The target is a phage tail protein from Gammaproteobacteria.

Target sequence: MSTKITSSGSLDAGSLGRLPTKEGGTIHFGGYKREAVIGDNGVLGYTEIFESAPSIKVTITHSNSTDEKNIQNFVGENLTLSLNSGKKYTLMGAWTSDPLEVSIKDGQLDVLFVGTELIPL

Starting minibinder: SRAAMLRAKIRGPERALRIMIHLYKEKGMDPDDPDLDPNKPKNARRLNKIRFFKEQRAMYKELLAQ

Here is the predicted structure of the unmutated complex.
Amino acid sequence: MSTKITSSGSLDAGSLGRLPTKEGGTIHFGGYKREAVIGDNGVLGYTEIFESAPSIKVTITHSNSTDEKNIQNFVGENLTLSLNSGKKYTLMGAWTSDPLEVSIKDGQLDVLFVGTELIPL
Amino acid sequence: SRAAMLRAKIRGPERALRIMIHLYKEKGMDPDDPDLDPNKPKNARRLNKIRFFKEQRAMYKELLAQ
Repeated sequence: MSTKITSSGSLDAGSLGRLPTKEGGTIHFGGYKREAVIGDNGVLGYTEIFESAPSIKVTITHSNSTDEKNIQNFVGENLTLSLNSGKKYTLMGAWTSDPLEVSIKDGQLDVLFVGTELIPL
Repeated sequence: SRAAMLRAKIRGPERALRIMIHLYKEKGMDPDDPDLDPNKPKNARRLNKIRFFKEQRAMYKELLAQ
């Protein structure tokens, strides 16, 4: 038996539908760290602070059908990333981080989606 | 319980607001700055997304108070 290694994926972006993603892209899992709350008698507990946001960066094909305005305004929806290895992730409550950058030479644009939580399925 | 479910629903938009405000401040846009021009397209887009999560949070908090 062989392990299937990730090399590509597809992105279902809620009301935007399935985006025409090119190969590549990046998943940032994000994280929080805990900081101790210190009192006169020692540690009282801890707080969680934001260290980095979970995000998905994709490159999508740009054409006359590309809806840049709706991509730019995307907010508050879940994304599902399905990798060809079989791994799937949901990015919860996602929004598009600006700016969008179109590569005229390559006919593509990079989109960074940031969310509140990245959940493996 | 209803209260526990509503508290869980508040957590999402609160987390989004914390993340979004942090990231926008890093990019030089403090959403509470009284001199911020809300009509510049970049500012308008960002403020609109913040408003979306603020309204979502407020809705669940109102339901919780009932």

All structures and outcomes here come from computational predictions of the interface, not from measurements.

Q: Does R45D/K49A in the binder compromise recognition of the target?

A: Yes, predicted recognition suffers badly, and the start remains the running best. On binder helix 2, Arg45 rested against target Gln72, while Lys49 hydrogen-bonded to the target backbone at Gln72 and Thr96 and touched Asn73, Val75 and Trp95. The variant cannot be placed reliably, plausibly because both replacements lack that reach.

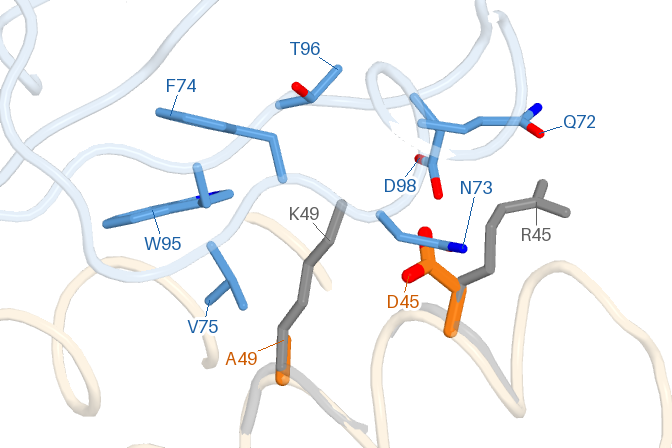
R45D/K49A overlaid on the earlier pose, with old side chains gray, new ones orange, and target residues including Gln72, Trp95 and Thr96 blue. Each close-up shows one of several predicted models, with close polar atoms joined by dashes; the text goes by what most predictions agree on, which may be fewer bonds.

Q: Does K42I/F52V favour binding or disfavour it?

A: It strongly favours predicted binding and becomes the running best. On helix 2, Ile42 packs against target Asp98, which lysine only grazed. Val52 keeps target Val75 but gives up Gly76, whose backbone now hydrogen-bonds to binder Gln56, and binder Lys49 leaves target Trp95. The smaller valine may let the helix settle differently, though neither mutation is tested alone.

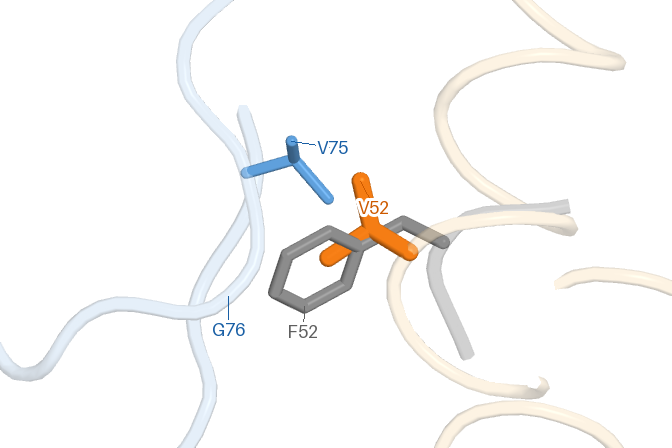
F52V beside target Val75 and Gly76.

Q: I only have budget for variants predicted to improve binding. Does M20R/L23F qualify?

A: It doesn't; predicted binding drops sharply. On helix 1, Met20 lay against target Trp95 and Leu23 against target Phe50. No dependable pose emerges, suggesting that added charge, added bulk or both suit these aromatic surfaces poorly.

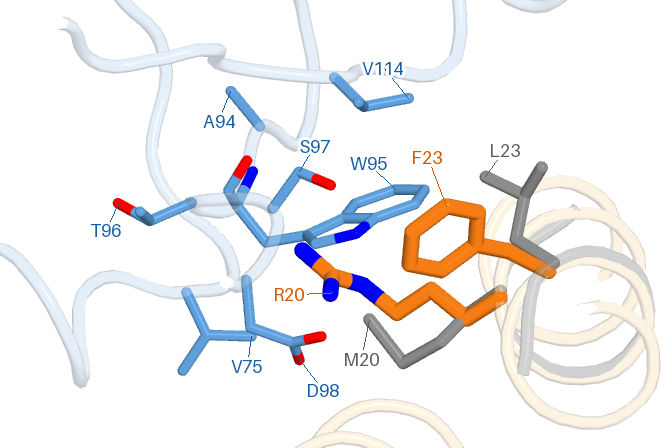
M20R/L23F overlaid on the earlier pose, near target Val75, Trp95 and Val114.

Q: Is recognition compromised by R45N/K49D?

A: Yes, severely, in the prediction. Binder Arg45 and Lys49 both hydrogen-bonded to target Gln72, and the variant's placement is uncertain. Aspartate cannot donate hydrogen bonds to backbone carbonyls as lysine can, which may be part of the cost.

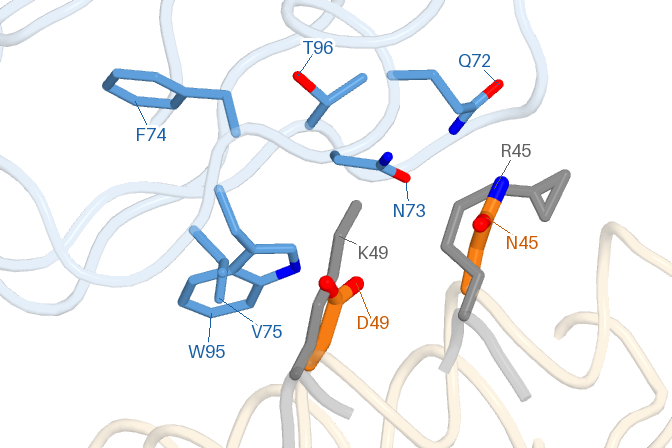
R45N/K49D near target Gln72, Asn73, Trp95 and Thr96.

Q: Is binding favoured or disfavoured by M20I/I42R?

A: Predicted binding is heavily disfavoured. Binder Met20 touched target Trp95, and binder Ile42 touched target Asp98. With no trustworthy pose for the variant, contacts cannot tell us which mutation is responsible.

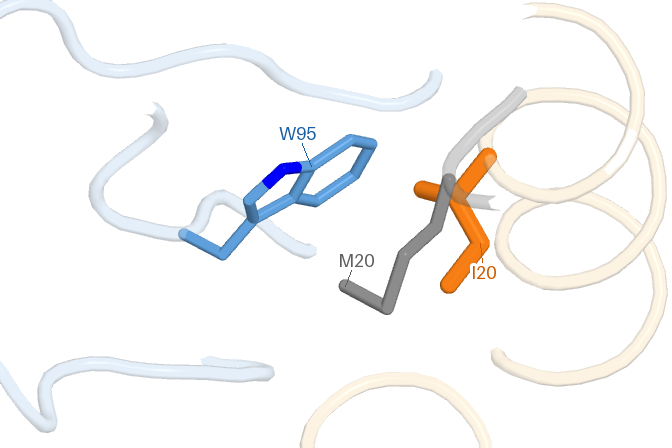
M20I beside target Trp95.

Q: My budget covers only expected gains. Does R15K/I19M make the cut?

A: It doesn't; computed binding falls steeply. On helix 1, Arg15 formed a salt bridge with target Glu48 and leaned on Thr116, while Ile19 nestled among target Phe50, Ala53 and Trp95. The variant keeps the charge and hydrophobicity yet finds no convincing pose, so side-chain shape probably matters.

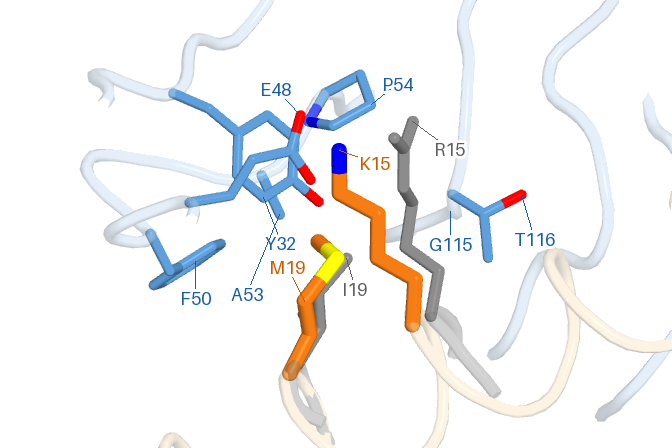
R15K/I19M overlaid on the earlier pose, near target Glu48, Phe50, Ala53 and Thr116.

Q: Does I19L/H22A impair recognition?

A: Yes, modelled recognition is greatly impaired. Binder Ile19 and His22, both on helix 1, shared target Phe50. Shifting a branch and removing a ring may undo that fit, although the new pose is too uncertain to show it.

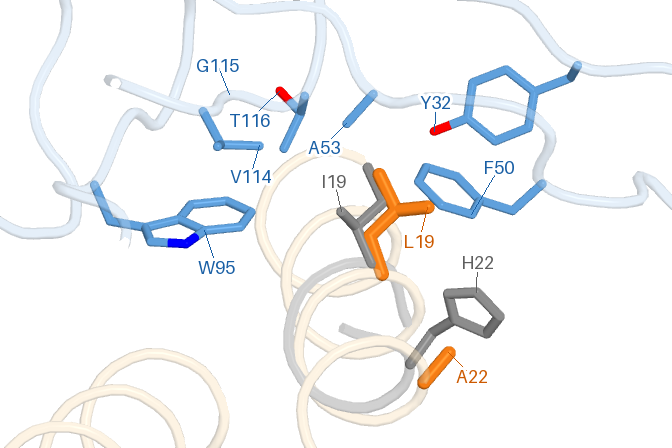
I19L/H22A overlaid on the earlier pose, near target Phe50, Ala53 and Trp95.

Q: Does I42E/R45N help binding or hinder it?

A: It greatly hinders predicted binding. Binder Glu42 loses isoleucine's contact with target Asp98, perhaps through repulsion between the acids. Binder Asn45 hydrogen-bonds to target Asn73 and the Gln72 backbone, but lacks arginine's packing against Gln72.

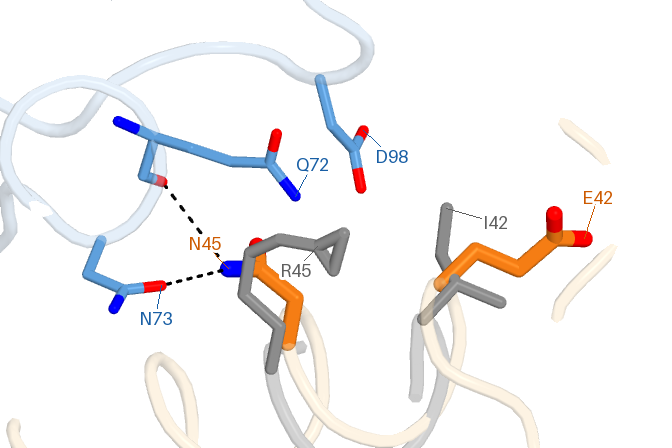
I42E/R45N with target Gln72, Asn73 and Asp98.

Q: I can fund only predicted improvements. Is R45H/V52R one?

A: No; expected binding goes far down. Binder His45 reaches the target backbone at Thr96 and Ser97, and binder Arg52 reaches it at Asn73. However, binder Lys27 loses its backbone hydrogen bond to target Asp98, binder Ile42 slides from Asp98 to Pro99, and binder Lys49 leaves Asn73. The new bonds apparently do not repay this rearrangement.

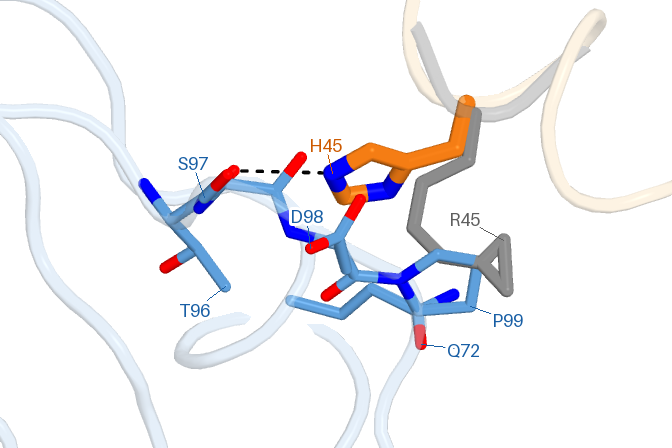
R45H with target Gln72 and Thr96 through Pro99, the old binder overlaid on the new pose.

Q: Does R15N/F53L compromise recognition?

A: Yes, predicted recognition is much poorer, with no clear docking position. On helix 2, Phe53 spanned target Val75, Gly76, Gly93 and Trp95. Leucine may cover this glycine-lined patch less well than a flat ring, and binder Asn15 lacks the charge that paired with target Glu48.

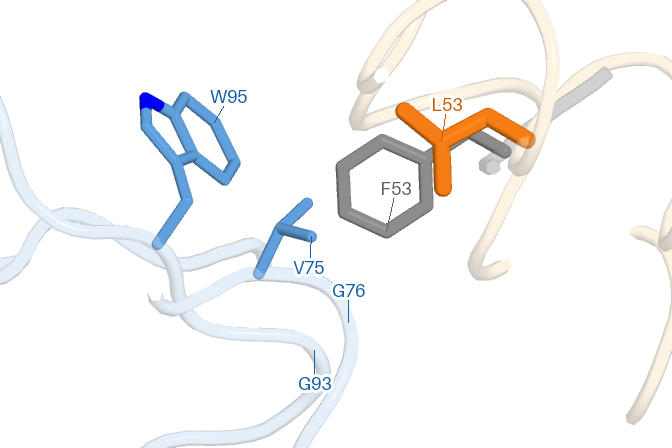
F53L overlaid on the earlier pose, with target Val75, Gly76, Gly93 and Trp95.

Q: Does I42R/K61R work for binding or against it?

A: Strongly against it, as modelled. Binder Arg42 only brushes target Asp98, while position 61 on helix 2 makes no lasting contact either way. Losing isoleucine's packing seems the likelier cause, even though binder Lys49 regains target Trp95. A nearby opposite charge does not guarantee a salt bridge.

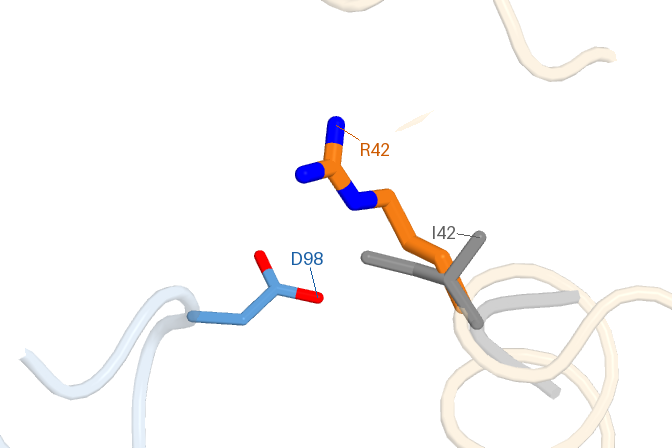
I42R beside target Asp98.

Q: If I pay only for better predicted binding, does R15Y/R46Y qualify?

A: It doesn't; predicted binding goes down. Binder Tyr15 keeps target Thr116 but loses the Glu48 salt bridge, and Tyr46 on helix 2 forfeits arginine's bridge to target Asp98. Binder Lys27 also loses its Asp98 bridge, while binder Arg45 and Lys49 form new ones, perhaps cushioning the loss.

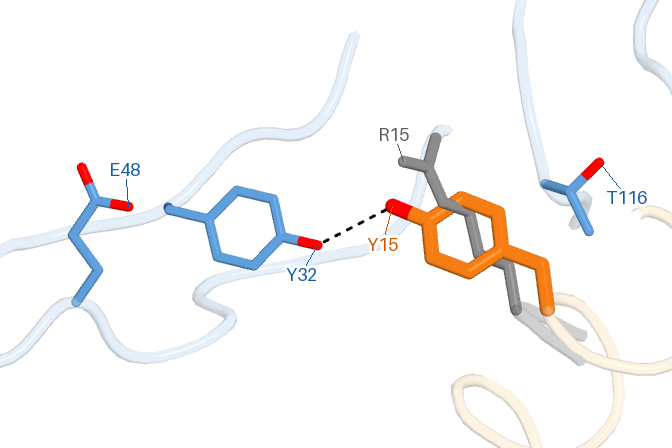
R15Y with target Tyr32, Glu48 and Thr116.

Q: Does M20I/E62A impair recognition of the target?

A: No, predicted recognition improves, making this the running best. Binder Ile20 meets target Trp95 as methionine did, and position 62 on helix 2 has no lasting contact before or after. Binder Arg15 gains a hydrogen bond to the backbone of target Thr116, Ile19 now touches that threonine, and Lys49 regains target Trp95. A stiffer side chain at 20 or helix-friendly alanine at 62 could be responsible.

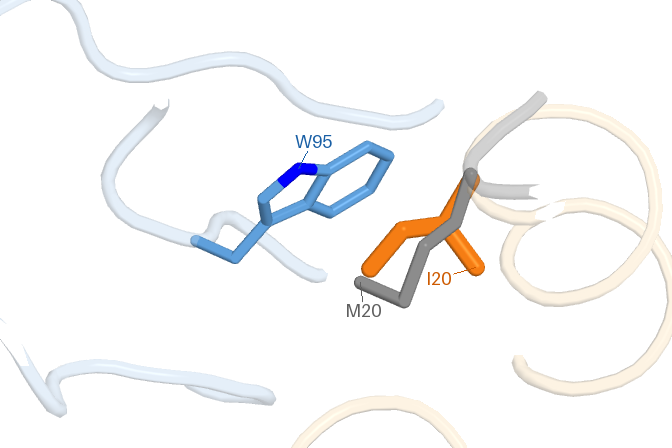
M20I with target Trp95.

Q: Does I20M/K27N favour binding or disfavour it?

A: It sharply disfavours computed binding. Binder Met20 still touches target Trp95, but Asn27 on helix 1 loses lysine's hydrogen bonds to target Ser97 and the Asp98 backbone, along with its Asp98 salt bridge. Neutral asparagine is probably too short for this loop, though the reversion may also contribute.

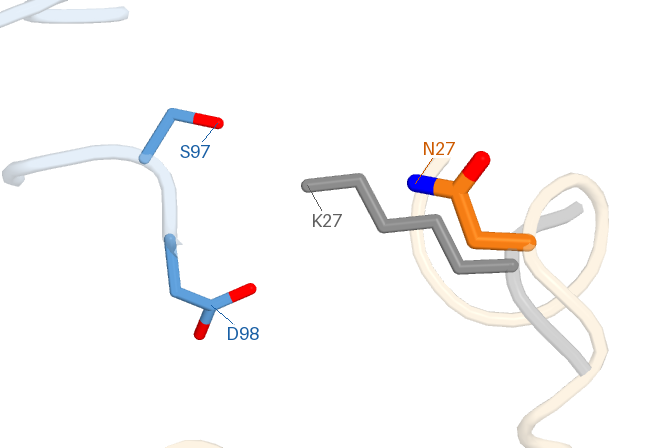
K27N with target Ser97 and Asp98.

Q: With money only for expected gains, should I include P13T/F53L?

A: No; predicted binding plunges, and the pose is unresolved. Pro13 on helix 1 had no persistent target contact, whereas binder Phe53 covered the patch beside target Trp95. This second setback with Leu53 points to the missing ring, without isolating it.

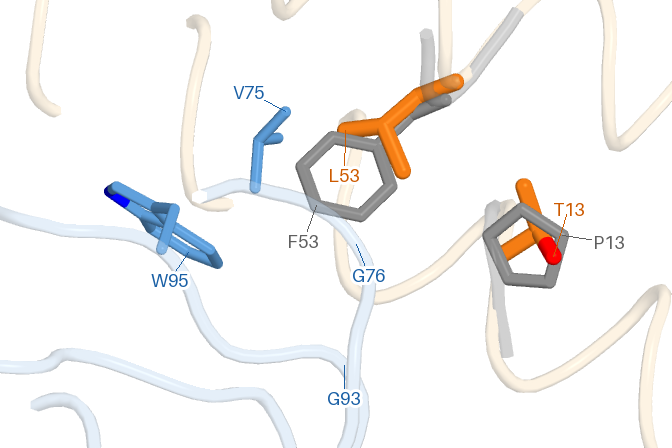
P13T/F53L overlaid on the earlier pose, with target Val75, Gly76, Gly93 and Trp95.

Q: Is recognition compromised by I20Y/K49W?

A: Yes, modelled recognition deteriorates greatly. Binder Ile20 and Lys49 both touched target Trp95, and the variant has no reliable placement. Large rings may crowd this spot, and tryptophan is unlikely to reproduce lysine's bonds to the target backbone.

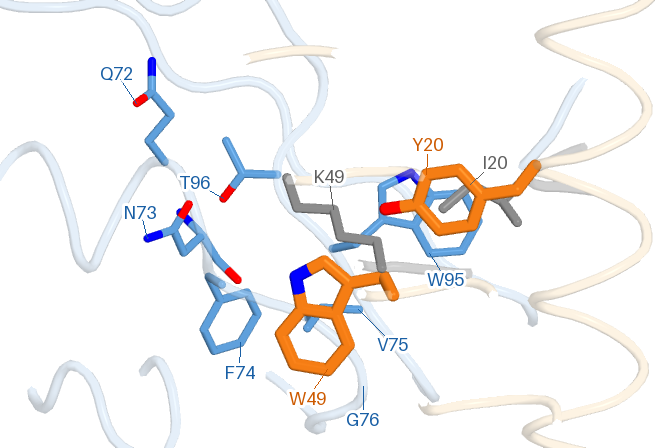
I20Y/K49W overlaid on the earlier pose, near target Gln72, Val75, Trp95 and Thr96.

Q: Does R15H/R46K help binding or hinder it?

A: It hinders predicted binding severely. Binder His15 still touches target Thr116 but loses the backbone bond there and the packing against target Tyr32. Binder Lys46 scarcely reaches target Asp98, and Lys27 releases that loop, although binder Arg45 gains a bridge to Asp98. Keeping a positive charge at 46 does not preserve the network in this variant.

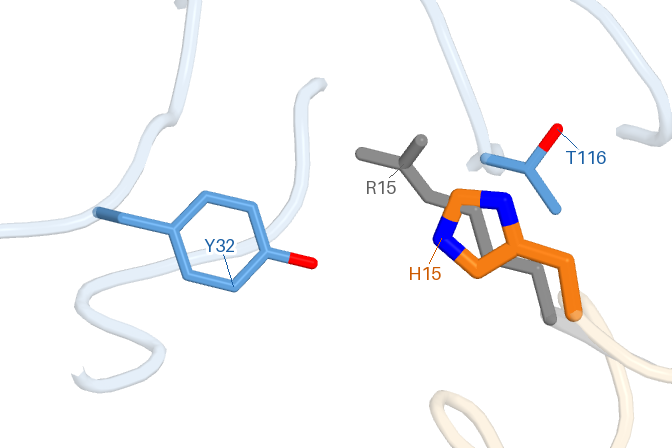
R15H with target Tyr32 and Thr116.

The overall best carries M20I/K42I/F52V/E62A and is predicted to bind far better than the start, with a confidently modelled interface.

Final sequence: SRAAMLRAKIRGPERALRIIIHLYKEKGMDPDDPDLDPNKPINARRLNKIRVFKEQRAMYKALLAQ

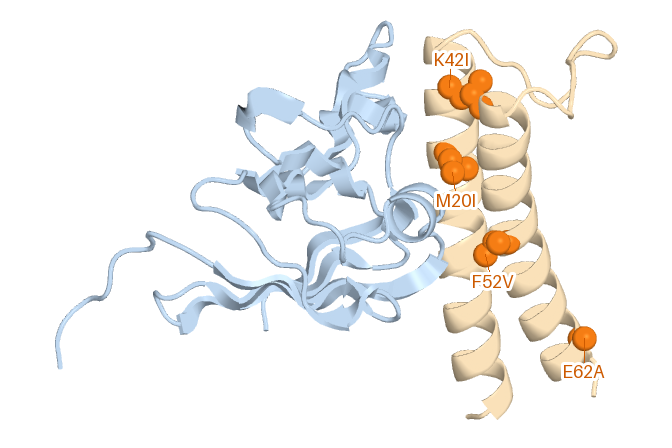
The whole final complex, with the target pale blue, the binder pale orange and the side chains of M20I/K42I/F52V/E62A as orange spheres.

The predictions favour a binder that covers target Phe50, Val75 and Trp95 with closely fitting side chains: branched Ile19 and Ile20, the rings of His22 and Phe53, and compact Val52. Around these, they favour long polar residues, with Arg15 reaching target Thr116, Lys27 and Arg46 holding target Asp98, Arg45 meeting target Gln72, and Lys49 and Gln56 bonding to the target backbone. At binder position 42, they prefer isoleucine to the charged residues tried.

Because the mutations come in pairs, these individual preferences are inferences. On that basis, avoid shortening the binder's basic contact residues, removing the ring at 53, reshaping Ile19, or placing bulky residues at 20 and 49 beside target Trp95.